# Mutations in a nanobody designed against ribonuclease P protein

The target was the ribonuclease P protein component from Microbacteriaceae.

Target sequence: MLARANRVTSAGDYRVTVRRGRRFVGAHTVAYVRPNPESTQVRFGFIVAKNVGSAVRRNTVRRRLKAASFEMVGSMAPGTDVVIRALPGAFDASWVTLRAEVVRAVTKGVM

Starting nanobody, numbered sequentially: QVQLQESGGGLVQAGGSLRLSCAASGNTSSIDLMGWYRQAPGKEREFVAGIRNGRIYYADSVKGRFTISRDNAKNTVYLQMNSLKPEDTAVYYCAAGDSVNGRDYWGQGTQVTVSS

Computed backbone of the complex, before any changes:
Amino acid sequence: MLARANRVTSAGDYRVTVRRGRRFVGAHTVAYVRPNPESTQVRFGFIVAKNVGSAVRRNTVRRRLKAASFEMVGSMAPGTDVVIRALPGAFDASWVTLRAEVVRAVTKGVM
Amino acid sequence: QVQLQESGGGLVQAGGSLRLSCAASGNTSSIDLMGWYRQAPGKEREFVAGIRNGRIYYADSVKGRFTISRDNAKNTVYLQMNSLKPEDTAVYYCAAGDSVNGRDYWGQGTQVTVSS
């Protein structure tokens, strides 16, 4: 479960991360990774819009992305913000595929 | 609730060394990160080095030159800075993170100046 301290919570932090972060395009996600020197926390934000599907499908995708992100929190450098946008095909991707996309993006984004 | 006290900053010639110390006091039981950030004039603050749950992290710009260590008995973290460069000139801030409560604590900062 992704804790509150590990979540991007402000619209400003979402916007700056999408605008200024390094962009990583996967088959089912776009990740934006940015150092955030105002915090020691590793934080994740999620954008799962209606183009992904029904509310049930969007909630499923959101839960999967949160779970994959939770696995990565302890292995990332402090003070890192990540925003993950789901692409329209994300519901049909397997858990293993979505997880691999998250891992790849955060590993490359920090480097 | 947590107080951080930095020391060890100063003026040093390029190629020289300094050792920063940061002592934590107060209710430190939930702190899982201690580390260092720095801010040069006109620039954003940046991460330098940190220890979280026994894992050590360095910014790419300082790897191989800086070493972070921790004395758990004294609740103190150290930053040994070797092979200093003019671009290392900054105010260095000690930081402590409490991921359970989502709290960050910051020291007042100590000036490090590296002259050529």
């Amino acid at each position: 479960m992704l804790a509150r301290a590990n979540r991007v919570t402000s619209a400003g932090d979402y916007r700056v991360t999408v605008r200024r972060g390094r962009r990583f395009v996967g088959a089912h996600t776009v990740a934006y990774v940015r150092p955030n020197p105002e915090s020691t926390q590793v934080r994740f934000g999620f954008i799962v819009a209606k183009n992904v599907g029904s509310a049930v499908r969007r909630n499923t995708v959101r839960r999967r992305l949160k779970a994959a992100s939770f696995e990565m929190v302890g292995s990332m450098a402090p003070g890192t913000d990540v925003v993950i946008r789901a692409l329209p095909g994300a519901f049909d991707a397997s858990w293993v595929t979505l997880r691999a996309e998250v891992v790849r993006a955060v590993t490359k984004g920090v480097m | 609730q947590v107080q951080l006290q930095e020391s060890g900053g100063g003026l040093v010639q390029a190629g020289g060394s300094l050792r920063l110390s940061c002592a934590a006091s107060g209710n430190t039981s939930s702190i899982d990160l201690m580390g260092w950030y720095r801010q040069a004039p006109g620039k954003e603050r940046e991460f330098v080095a940190g220890i979280r749950n026994g894992r050590i992290y360095y910014a790419d710009s300082v790897k191989g030159r800086f070493t972070i260590s921790r004395d758990n008995a004294k609740n103190t973290v150290y930053l040994q800075m070797n092979s200093l460069k003019p671009e290392d000139t900054a105010v260095y801030y000690c930081a402590a993170g409490d991921s359970v409560n989502g709290r960050d604590y910051w020291g007042q900062g100590t000036q490090v100046t590296v002259s050529s």

All structures and binding effects were computational predictions, and none was measured experimentally.

## Round 1: Arg55Lys, Tyr57Trp, Asp98Ser, Arg103Lys

In the binder's CDR2, Arg55 and Tyr57 hydrogen-bonded to the backbone of target Gly74, and Tyr57 also lay against target Met76, Ala77 and Pro78. In CDR3, Asp98 and Arg103 grazed target Gln41. The four mutations tightened the predicted grip, and this variant became the running best.

Trp57 gave up the hydrogen bond but covered target Ser75 through Pro78. Lys55 bonded to the backbone of target Ser75, and Ser98 used its own backbone to bond to target Gln41, which Lys103 only brushed. The broader aromatic ring may have suited this largely nonpolar patch, although no mutation was tested alone.

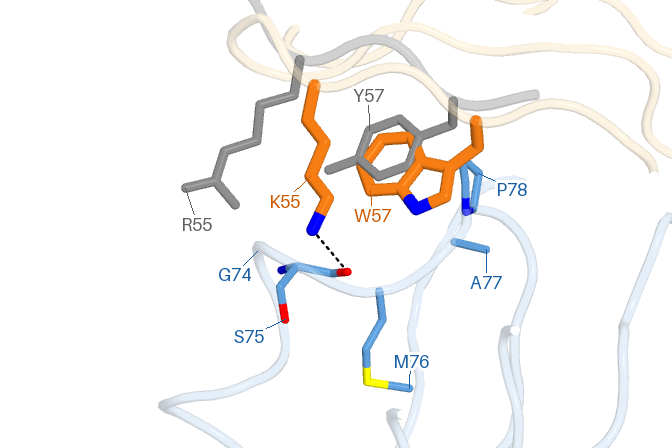
Tyr57Trp and Arg55Lys beside target Gly74 to Pro78, with old side chains gray, new ones orange and target residues blue. Throughout, dashed lines are the polar contacts of just the one model drawn; some don't hold up in repeat predictions, and the text doesn't count them.

## Round 2: Leu33Pro, Gly97Phe, Asn101Gln, Asp104Glu

Binder Leu33, in CDR1, rested on target Thr40 and Pro78. In CDR3, Gly97 skimmed target Thr40 and Gln41, Asn101 had no lasting contact, and Asp104 hydrogen-bonded to target Ser39, Thr40 and Gln41. In this variant, the predicted interaction was greatly weakened.

No reliable binding arrangement emerged. The longer glutamate may have misaligned the hydrogen bonds, but the proline or bulky phenylalanine could also have contributed.

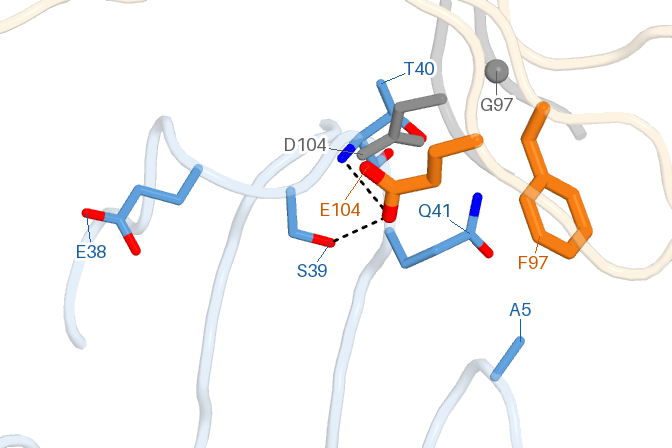
Asp104Glu and Gly97Phe near target Ala5 and Glu38 to Gln41.

## Round 3: Arg52Phe, Ser98Ala, Lys103Pro, Asp104Glu

Binder Arg52, in CDR2, hydrogen-bonded to the backbone of target Val73 and Met76. Ser98 bonded to target Gln41, Lys103 brushed it, and Asp104 held the target's Ser39–Gln41 loop. With these mutations, predicted binding weakened sharply.

The nanobody could not be placed with confidence. Phenylalanine cannot supply arginine's side-chain hydrogen bonds, which offered one possible cause among several.

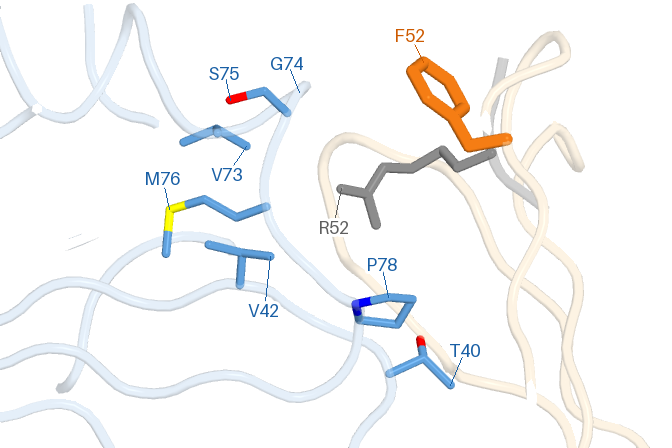
Arg52Phe, overlaid on the earlier design's pose, near target Val73 and Met76.

## Round 4: Ser98Asp, Ser99Val, Asn101Phe, Asp104Glu

Binder Ser98 and Asp104 bonded to the target's Ser39–Gln41 loop, Ser99 lightly touched target Ala5 and Gln41, and Asn101 lacked a steady partner. One would expect this variant to bind far more weakly than the running best.

Its contacts could not be assigned. Asp104Glu was common to rounds 2 through 4, which made it a suspect without isolating its effect.

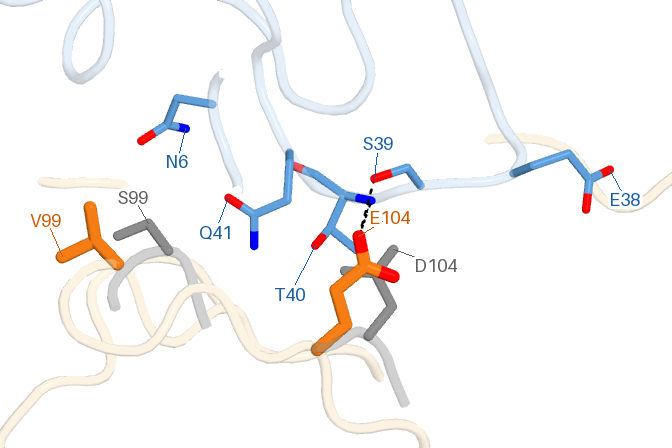
Asp104Glu and Ser99Val with target Asn6 and Glu38 to Gln41.

## Round 5: Leu33Phe, Lys55Arg, Gly97Glu, Asp104Val

Binder Leu33, Gly97 and Asp104 clustered around target Thr40, while Lys55 bonded to the backbone of target Ser75. The modelled interaction between the target and this variant suffered severely.

The complex had no dependable geometry. Valine removed the hydrogen-bonding carboxylate at position 104, and the larger residues at 33 and 97 may have added crowding.

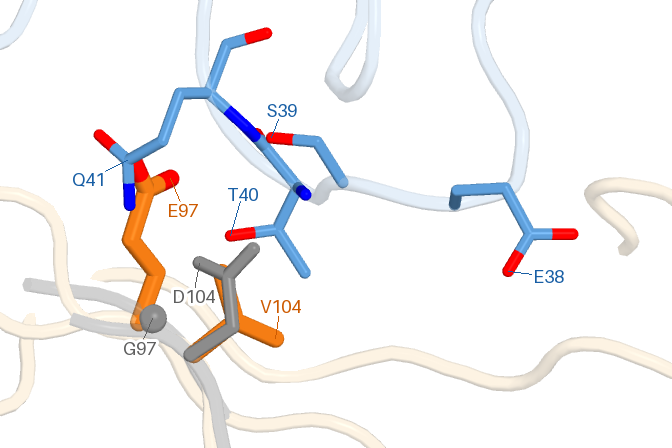
Asp104Val and Gly97Glu, overlaid on the earlier design's pose, beside target Glu38 to Gln41.

## Round 6: Gly97Ser

The binder was altered only at Gly97, which had grazed target Thr40 and Gln41. Its predicted grip was thereby loosened.

Ser97 gained a hydrogen bond to target Thr40, and the backbone of binder Gly102 gained one to target Gln41. However, binder Arg52 lost its bond to target Val73, and binder Ser98 its bond to Gln41. Accommodating even a small side chain apparently cost more than the new bonds returned.

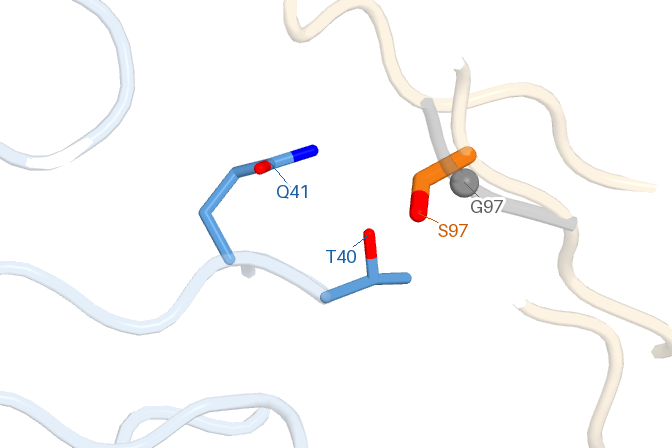
Gly97Ser beside target Thr40 and Gln41.

## Round 7: Leu33Trp

Binder Leu33 sat against target Thr40 and Pro78, bridging two loops. In the Leu33Trp variant, the computed interaction was much weakened.

Trp33 kept both contacts and added hydrogen bonds to Thr40, but binder Tyr37 lost its packing against Thr40 and binder Arg52 its bond to target Met76. The rigid indole was probably too large to fit without disturbing its neighbours.

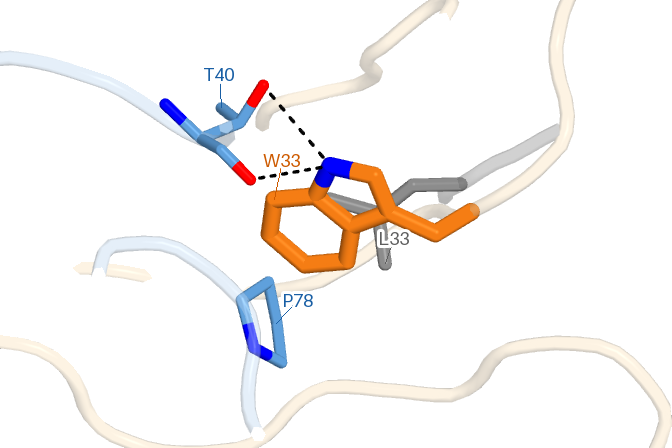
Leu33Trp with target Thr40 and Pro78.

## Round 8: Ala95Ser

Binder Ala95, at the base of CDR3, made marginal contact with target Thr40. With Ala95Ser, predicted binding weakened greatly.

Ser95 remained just as marginal, while binder Tyr37 no longer rested on Thr40. A hydroxyl may have been poorly tolerated here, though the contacts did not explain so large an effect.

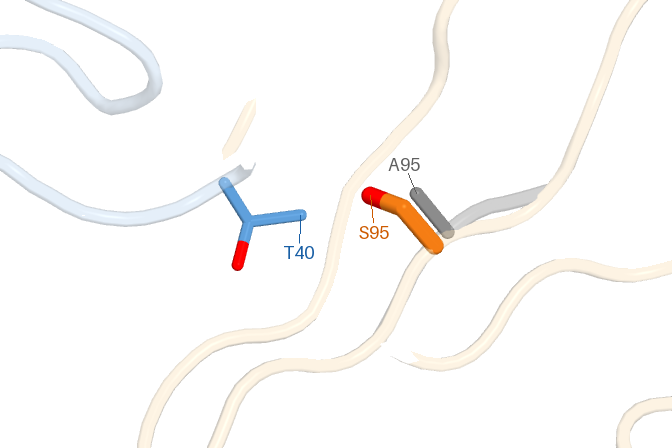
Ala95Ser near target Thr40.

## Round 9: Arg52Tyr

Binder Arg52 bonded to the backbone of target Val73 and Met76, at the end of a helix. One would expect the Arg52Tyr variant to bind much more weakly than the running best.

No trustworthy placement was found. Arginine's positive charge and hydrogen-bond donors suit the exposed carbonyls at a helix end, a role that tyrosine probably could not fill.

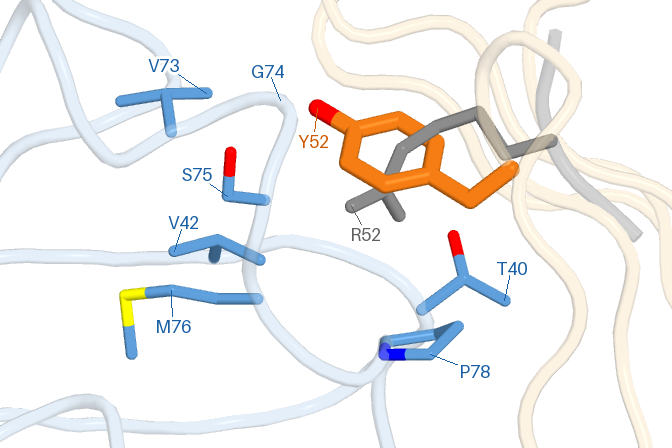
Arg52Tyr near target Val73 to Met76 and Pro78.

## Round 10: Asp104Arg

Binder Asp104 hydrogen-bonded to target Ser39, Thr40 and Gln41, including the Thr40 backbone. The predicted interaction with the Asp104Arg variant suffered heavily.

The binding geometry became uncertain. A long, positive side chain presumably could not replace a compact hydrogen-bond acceptor against this loop.

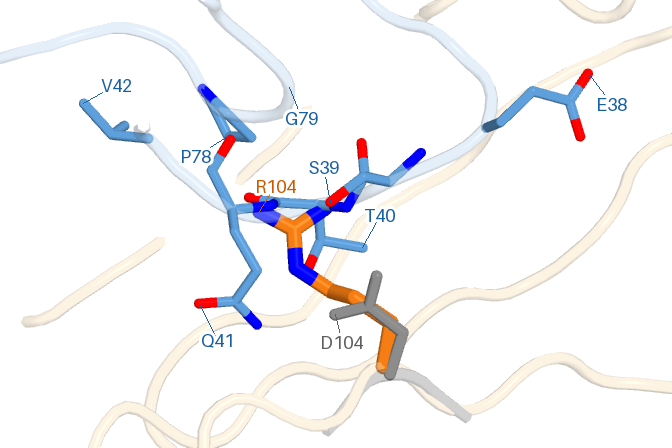
Asp104Arg, overlaid on the earlier design's pose, near target Glu38 to Val42.

## Round 11: Ser99Glu

The binder was altered at Ser99, which had brushed target Ala5 and Gln41. Its predicted grip stayed about as it was, and the mutation was not kept.

Glu99 lay against target Asn6 and hydrogen-bonded to it. At the interface rim, that bond may simply have replaced bonds to water.

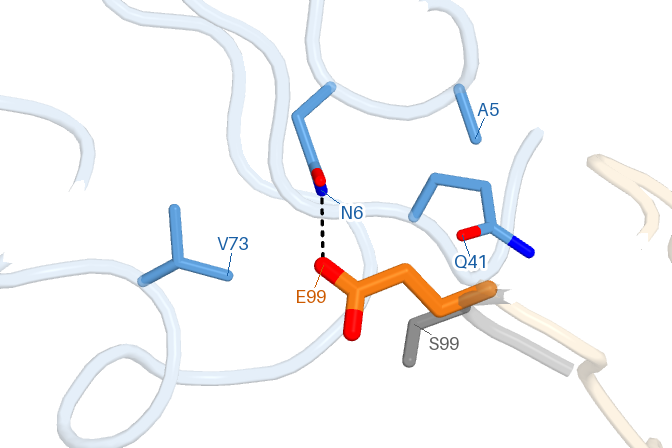
Ser99Glu with target Ala5, Asn6 and Gln41.

## Round 12: Gly102Pro

Binder Gly102, in CDR3, skimmed target Ala5 and Gln41. In the Gly102Pro variant, the modelled interaction was severely weakened.

Pro102 touched the same residues just as lightly, but binder Tyr37 lost its packing against target Thr40. Proline may have prevented a loop conformation that glycine allowed.

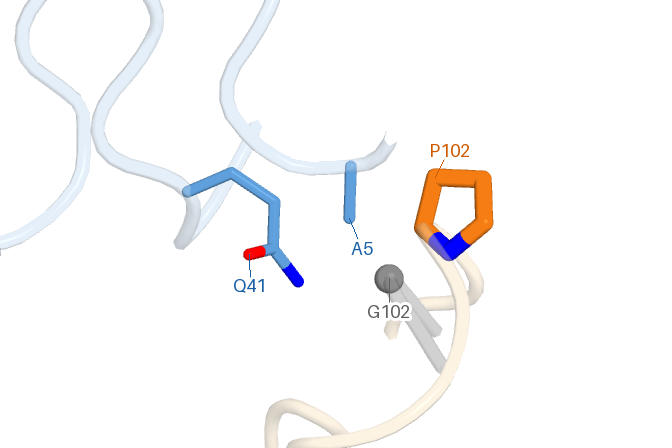
Gly102Pro near target Ala5 and Gln41.

## Round 13: Trp57Val, Gly97Gln, Ser98Tyr, Gly102His

Binder Trp57 covered target Ser75 through Pro78, Ser98 bonded to target Gln41, and both glycines grazed that glutamine. With these mutations, predicted binding fell steeply.

No convincing complex resulted. Valine offered less packing surface and CDR3 gained considerable bulk, so either change could have been responsible.

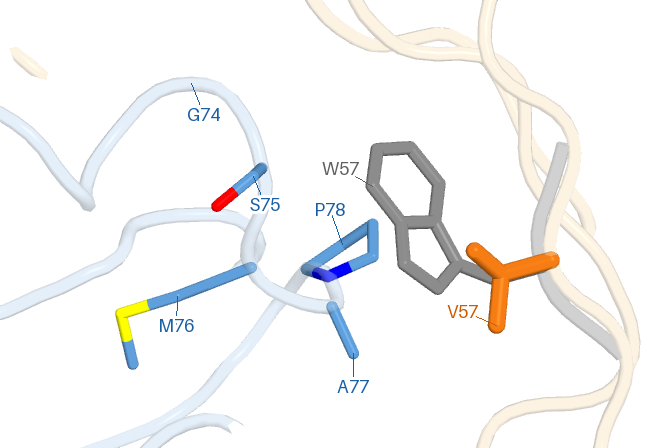
Trp57Val, overlaid on the earlier design's pose, beside target Gly74 to Pro78.

## Round 14: Leu33Met

In the running best, still the round 1 design, binder Leu33 contacted target Thr40 and Pro78. One would expect the Leu33Met variant to bind more tightly, and it became the new running best.

Met33 retained both contacts, and binder Trp106 gained packing against target Glu38. Flexible, unbranched methionine may have fitted between the target loops more easily than leucine or tryptophan.

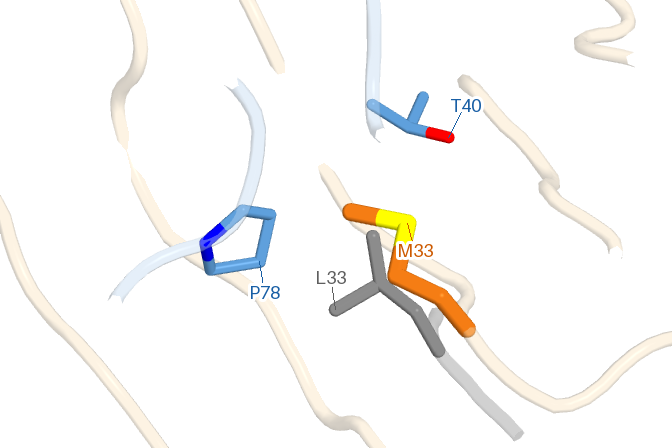
Leu33Met with target Thr40 and Pro78.

## Round 15: Val100Thr

Binder Val100, in CDR3, had no persistent contact with the target. The computed interaction was essentially unaffected by Val100Thr, which was not carried forward.

Thr100 also found no partner, so the added polarity probably mattered little.

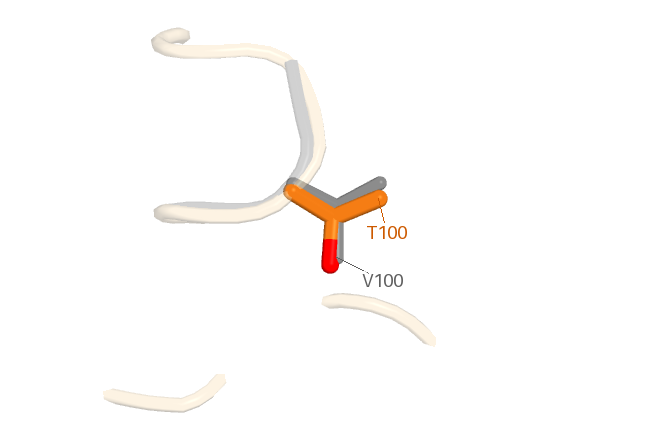
Val100Thr, with no target residue close enough to be drawn.

## Round 16: Gly102Leu

The binder was altered at Gly102, which had only light contact with target Ala5 and Gln41. Its predicted grip was thereby greatly loosened.

Leu102 settled against Ala5, but binder Trp106 lost its contact with target Glu38. As with proline, this suggested that the loop depended on glycine's small size or backbone freedom.

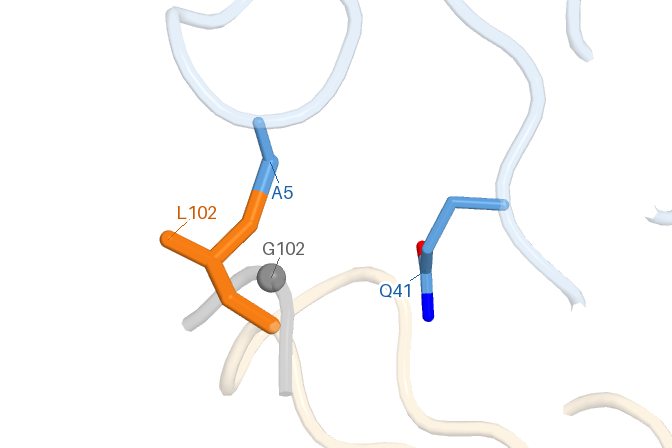
Gly102Leu beside target Ala5 and Gln41.

## Final design and target preferences

The best design came from round 14 and carried Leu33Met, Arg55Lys, Tyr57Trp, Asp98Ser and Arg103Lys. It was predicted to bind far better than the starting nanobody, with moderate confidence in the modelled interface.

Final sequence: QVQLQESGGGLVQAGGSLRLSCAASGNTSSIDMMGWYRQAPGKEREFVAGIRNGKIWYADSVKGRFTISRDNAKNTVYLQMNSLKPEDTAVYYCAAGSSVNGKDYWGQGTQVTVSS

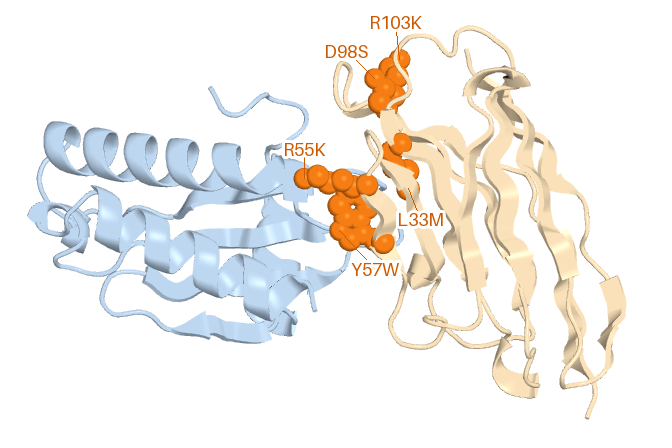
The final complex, with the target pale blue, the binder pale orange and side chains that differ from the start as orange spheres.

The predictions favored a binder that engaged two target segments. Along target Pro37–Gln41, they favored a short carboxylate at binder position 104, supported by the Ser98 backbone and framework residues Tyr37, Arg45 and Trp106. Along target Val73–Pro78, they favored binder Arg52 as a donor to the backbone and, less certainly, a broad aromatic residue at 57, with framework Phe47 also meeting Pro78. Between the segments, a flexible hydrophobic side chain did best at binder position 33.

Binder positions 99 and 100 tolerated the single mutations tried, without predicted gain. The predictions disfavored replacing binder Arg52 or Asp104, placing a bulky ring at 33, or enlarging Ala95, Gly97 or Gly102, even when the new side chain made contacts of its own.